The target was a bacterial purine phosphoribosyltransferase.

Target sequence: MRKHDETMKVIYYSWEESIQDLHELVRQMSIDHFRPQVIVGISRGGLPPAVMLSAYYDIPLKPLQSSLRHFPQWEEYMPYPTDHDILIVDDICDSGATFTRIREDILNQTKVDEGPNVRFASLYSNADQDFTPDYYVRELNQNQQQVWIEFPWKVWWKTGMRLL

Starting minibinder sequence: DVTAALRAFEALEARYRRRARRAVRRARRRASRSGSSGPRALRLRIARALSSIRRRRNRERHRFYRANRDPFAEVRLRR

The predicted pose of the binder on its target:
Amino acid sequence: MRKHDETMKVIYYSWEESIQDLHELVRQMSIDHFRPQVIVGISRGGLPPAVMLSAYYDIPLKPLQSSLRHFPQWEEYMPYPTDHDILIVDDICDSGATFTRIREDILNQTKVDEGPNVRFASLYSNADQDFTPDYYVRELNQNQQQVWIEFPWKVWWKTGMRLL
Amino acid sequence: DVTAALRAFEALEARYRRRARRAVRRARRRASRSGSSGPRALRLRIARALSSIRRRRNRERHRFYRANRDPFAEVRLRR
């Protein structure tokens, strides 16, 4: 809780940076010998990177709409039971709450040694939180400097398109 | 040079596999001693034992990825 932080840095993330970062995520997964069979994209901010990765791997995409009030049922967002290698994608893992909830759902719905191989990816990850994705590109230290990321898919209509 | 980097990655993974196995064995022994050993309770003990190991592993892997990036990644990775 940072009630006394009087300043917040804004970072304008570009389309060009997203292309570079998606290339880096693919590289990390290649080194790890991981190829997803299906991608779950966290709506809405995770959907642009998830769609692009889904197209790259030529695999299905399932959106997950999460909210504080209405987290969906396991059956609505998880792939078929026969899918084994699953990638969960968001744009930023800040508090880690959504990824943590998904991991808990996996633990509750699967048997030891029979669950899917689920991996988590994001463009940004906050190093000051307990949840760390399996793959991520950029690191934030929110205890050190509070930062707000303006992703181009959320602001392209606001800045006169100079970043596009 | 690439061969040495991949050996380092494999060594990193092997270390964390050993840590995970030890943590799981410790969690199983504790569950056995407490007498409350239903399948869900055991899974939760294992998950708790592994959480910090996974966090450290994923951070160390990120440091490896960053240190061993492709020739065109310098601009993409450092900001």

All structures here were modeled, and every effect on binding is a prediction rather than a measurement.

The first candidate was R43->L + N58->T + R61->K, all in the binder's second helix. R43 had hydrogen-bonded to the target backbone at L107 and T110, N58 had done so at T132 and P133, and R61 had formed a salt bridge with target D32. Carrying these substitutions, the binder was predicted to attach less firmly, and the starting design remained the current lead. In a shifted pose, K61 kept the bridge, but L43 only grazed target V112 and T58 merely rested against T132 and D134. The lost backbone bonds, which a leucine side chain cannot make, probably contributed.

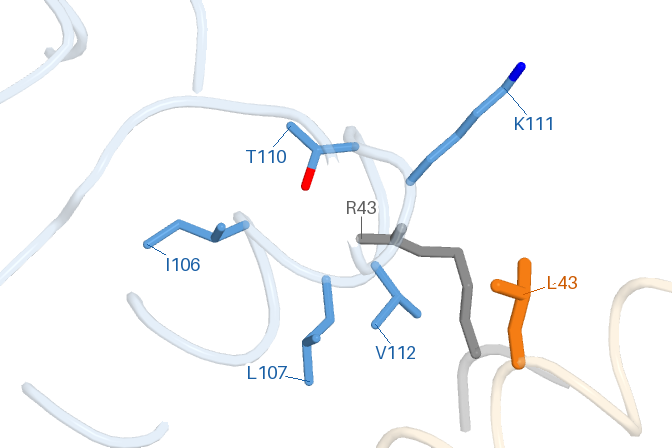
R43->L beside target L107, T110 and V112, with the old side chain gray, the new one orange and target residues blue. Here and below, any dashes link polar atoms that lie close in one sampled model; the text counts only contacts that most of the models share.

Next came A47->P + R59->L + R61->N. In the second helix, A47 had touched target L107, R59 had bonded to the backbone of A127, and R61 had paired with D32. The predicted outcome was a greatly destabilized complex. No reliable pose emerged, so contacts could not explain it, although proline may have disrupted the helix and asparagine cannot form a salt bridge.

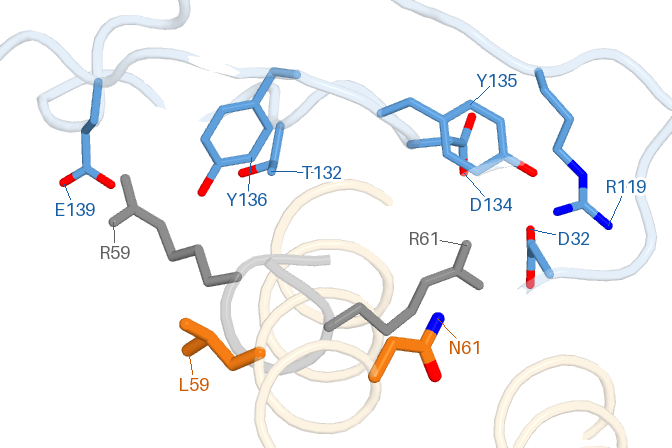
R59->L and R61->N, with target residues including D32, T132 and D134.

R57->F + R79->V replaced a helical arginine that had brushed target D134 and a terminal one that had brushed target Q20. Predicted affinity declined steeply from the current lead. The binder could not be placed with confidence, and such faint original contacts did not account for the loss.

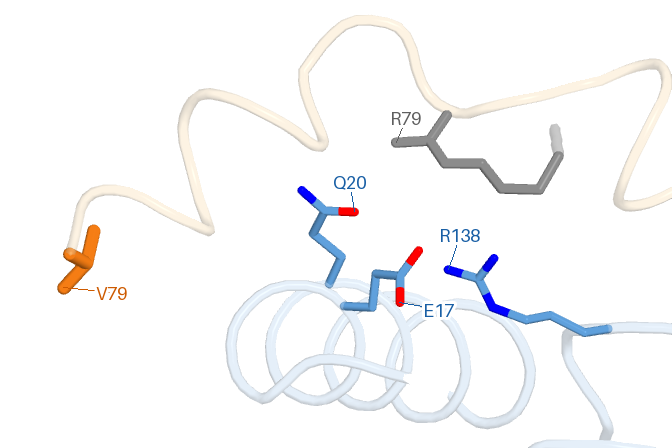
R79->V, laid onto the earlier design's pose, with target E17, Q20 and R138.

R61->H + N68->Q altered the partner of target D32 and a residue whose backbone had bonded to target R27. With this pair, the binder was expected to attach far less firmly. The pose moved, and both new residues barely reached those partners. Histidine, shorter and mostly neutral, was probably a poor match for the aspartate, and a new bridge from binder R57 to D32 evidently did not compensate.

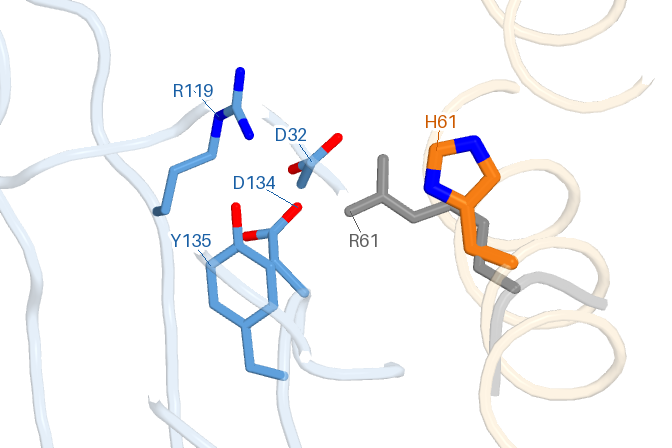
R61->H with target D32, R119, D134 and Y135.

In L44->H + R55->N, both on the second helix, L44 had lacked a steady partner, while R55 had bonded to the target backbone at A127, Q129 and D130. The substitutions stabilized the modeled complex, and this candidate became the current lead. H44 lay against target L107, while N55 bonded to the backbone of D130 and T132 and nestled against F131. The added packing, the fit of a short amide to this loop, or both may have helped.

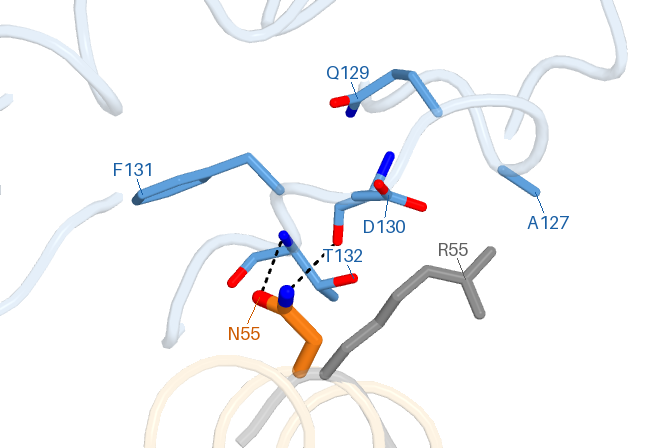
R55->N beside target A127, Q129, D130, F131 and T132.

R54->K + R61->K followed. R54 had lain against target F131 and the like-charged R103, and R61 had bridged to D32. Computed affinity showed no real departure from the current lead, which was retained. K54 touched target R103 and L107, and K61 kept the bridge. As the pose shifted, new bonds to R103 may have offset those lost by binder R43.

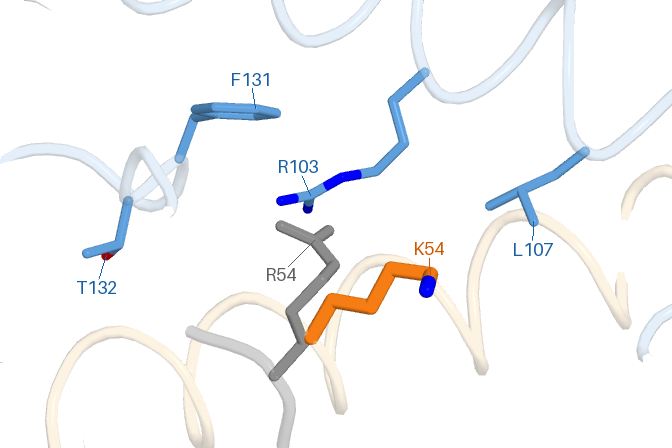
R54->K with target R103, L107, F131 and T132.

The next candidate was R61->K + Y65->M + F72->L, toward the end of the second helix. R61 had paired with target D32, Y65 had covered Q28 and I31 while its backbone bonded to R27, and F72 had made no lasting contact. So substituted, the binder was predicted to attach more firmly and became the current lead. K61 added a bond to the target's D134 backbone, M65 stayed on Q28 and I31, and L72 reached I31. Binder V75 and L77 also settled onto the target, and R57 bridged to D32. Fuller nonpolar cover of I31 was a plausible cause, though no substitution was tested alone.

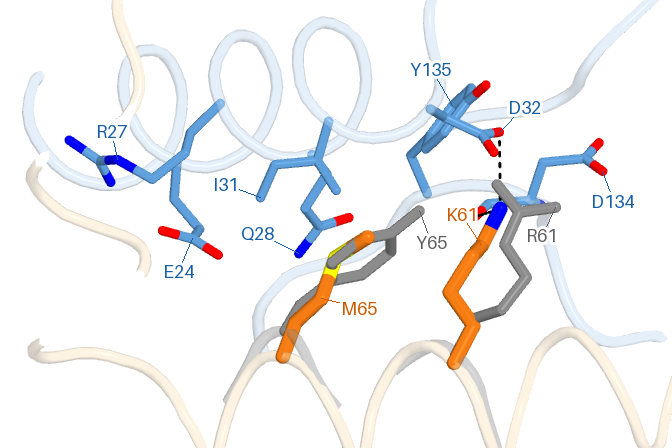
Y65->M and R61->K with target residues including Q28, I31, D32 and D134.

R40->N + P71->A + R76->P changed two helical residues then without steady partners and a tail residue that had skimmed target S30. The modeled complex was left about as stable, and the current lead stood. P76 still skimmed S30 and the others stayed free, suggesting that these side chains contributed little.

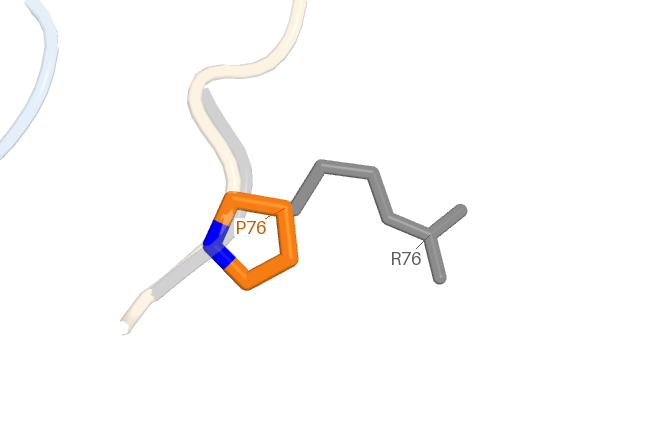
R76->P, with no target residue near enough to draw.

R57->Q + L72->D replaced a salt-bridge partner of target D32 and a leucine resting on target I31. Predicted affinity fell below that of the current lead. Neither new residue held a contact, the pose shifted, and binder R43 lost its packing. Removing a positive charge near D32 and offering a carboxylate to nonpolar I31 could each have been costly.

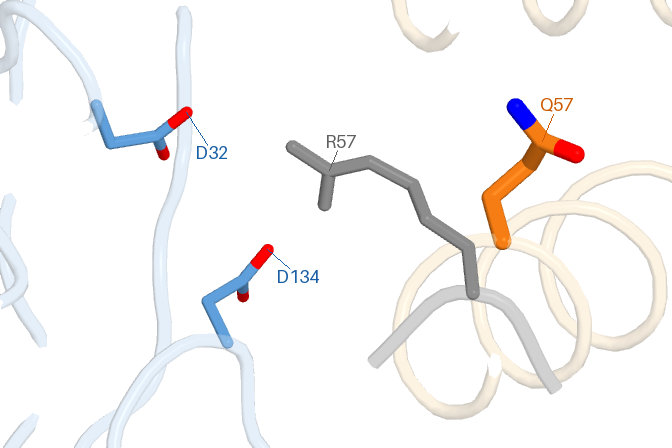
R57->Q with target D32 and D134.

In T3->I + S51->A, T3 of the first helix had made no steady contact, and S51 of the second had just reached target R103. The binder was expected to attach about as firmly as before, and the pair was not kept. Neither new side chain engaged the target, consistent with peripheral positions.

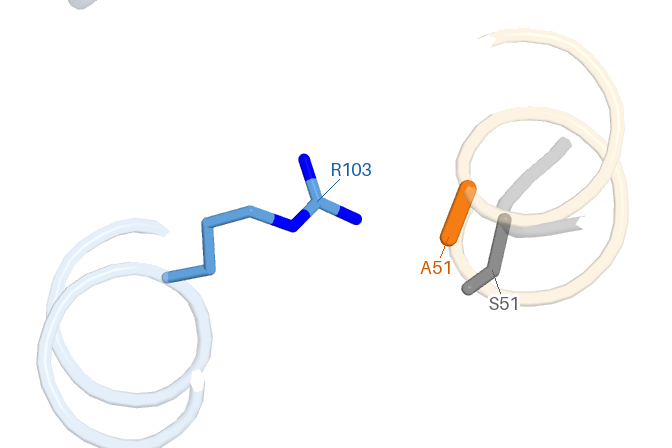
S51->A with target R103.

R43->K + S51->A combined that serine substitution with one at an arginine that had bonded to target T110 and lain across L107, K111 and V112. Computed stability was essentially unchanged, and the current lead stayed. K43 bonded to the backbone of L107 and T110 and touched L107 and V112. Lysine apparently supplied what arginine had, a long aliphatic stem ending in a charged hydrogen-bond donor.

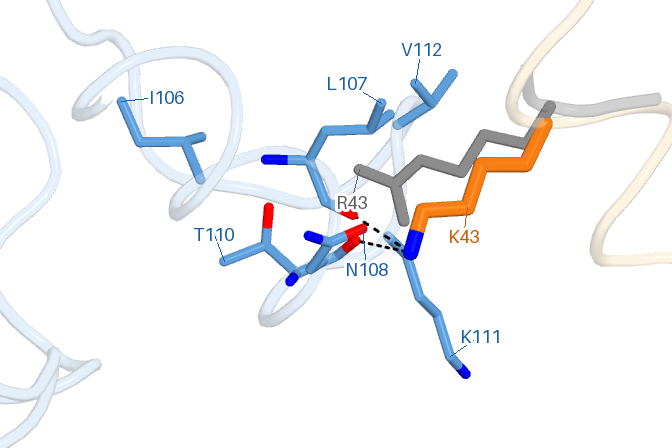
R43->K with target residues including L107, T110 and V112.

E13->D + A73->V + L77->I involved both helices and the tail. E13 had sat near the like-charged target D32, A73 had grazed R27, and L77 had rested on V26 and R27. The combination was predicted to destabilize the complex. D13 remained near D32, V73 and I77 had no steady contacts, and binder R57 lost its salt bridge. Isoleucine, branched nearer the backbone, may have fitted the tail's site less well than leucine.

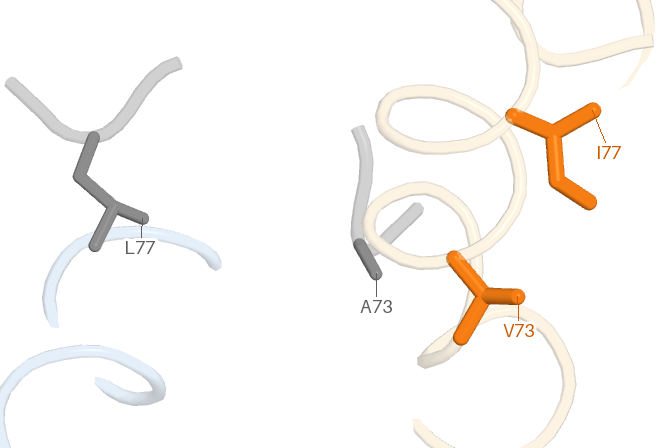
L77->I and A73->V, with the old binder laid onto the new pose and no target residue close enough to draw.

In R59->K + L77->E, R59 had hydrogen-bonded to target T132, and L77 had covered V26 and R27. Modeled affinity declined from the current lead. K59 touched T132 without the bond, E77 only brushed target S30 and Y56, and binder R78 lost its backbone bond to Y56. The tail may again have missed its leucine, although the change at 59 could share the blame.

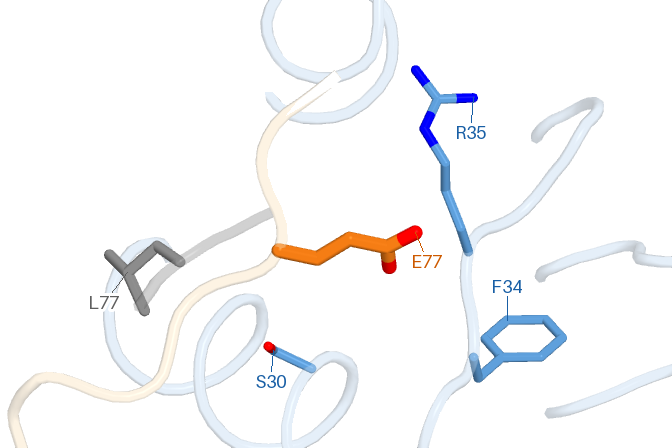
L77->E with target S30, F34 and R35, the old binder laid onto the new pose.

F9->H + E10->I + R43->G came next. In the first helix, F9 had pressed against target I31 and D32 and E10 had grazed H33, while R43 had held the target around T110. With these substitutions, the binder was predicted to attach much less firmly. H9 and G43 kept only glancing contacts, I10 had no steady one, and packing by binder H44, V75 and L77 receded. Weakening two separate patches probably mattered, and glycine may also have loosened the helix.

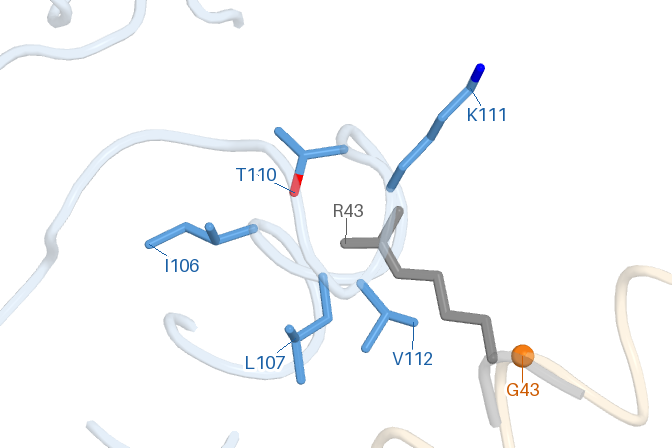
R43->G with target I106, L107, T110, K111 and V112.

In H62->V + M65->L + V75->L, H62 had bonded to the target backbone at Y136 and V137, M65 had covered Q28 and I31, and V75 had touched I31. The computed outcome was a less stable complex. V62 lay against target Q28 and Y136 without those bonds, L65 preserved the packing, and L75 left I31. The missing histidine bonds and a looser tail likely outweighed gains that included a bridge from binder R63 to target E139.

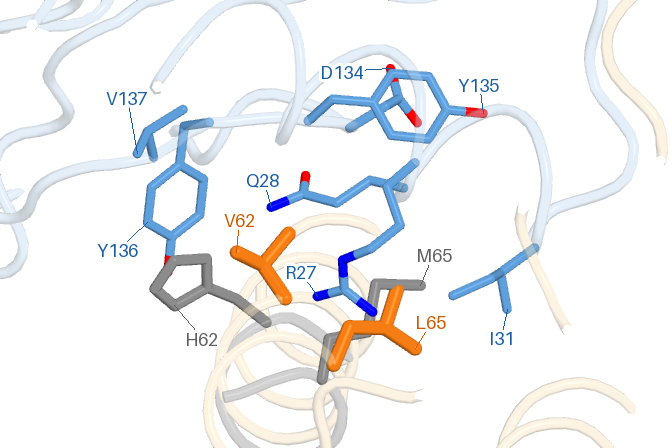
H62->V and M65->L with target residues including Q28, I31, Y136 and V137.

The best design overall therefore carried L44->H + R55->N + R61->K + Y65->M + F72->L. It was predicted to bind far better than the starting design, with a confidently modeled interface.

Final sequence: DVTAALRAFEALEARYRRRARRAVRRARRRASRSGSSGPRALRHRIARALSSIRNRRNREKHRFMRANRDPLAEVRLRR

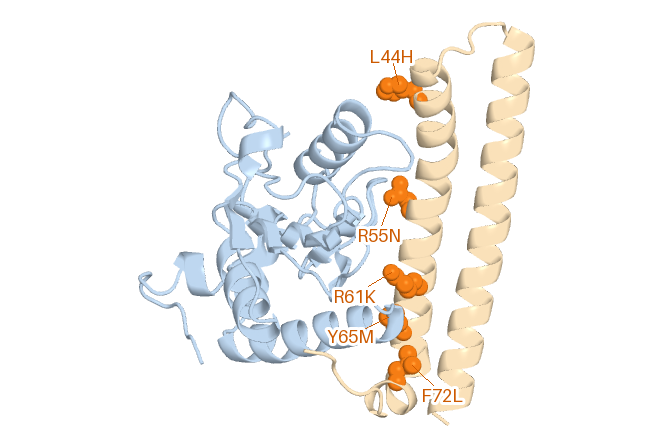
The whole final complex, with the target pale blue, the binder pale orange and side chains that differ from the start as orange spheres.

The predictions favored a binder that surrounded target I31 with nonpolar side chains, here L6, F9, M65, L72 and V75, and laid a tail leucine, L77, on target V26 and R27. Target D32 was best met by positive residues at binder positions 57 and 61, with either lysine or arginine forming the bridge at 61. The target's loop backbone from D130 to V137 suited the hydrogen-bonding side chains of binder N55, N58 and H62. Around target L107 to V112, the models favored arginine or lysine at position 43, with H44 and A47 packing alongside.

Candidates fared worse in prediction when they removed the charge at 43, 57 or 61, put acids at 72 or 77, replaced F9 or H62, or introduced proline in the middle of the second helix. Because the substitutions always came in groups, each of these preferences remains an inference.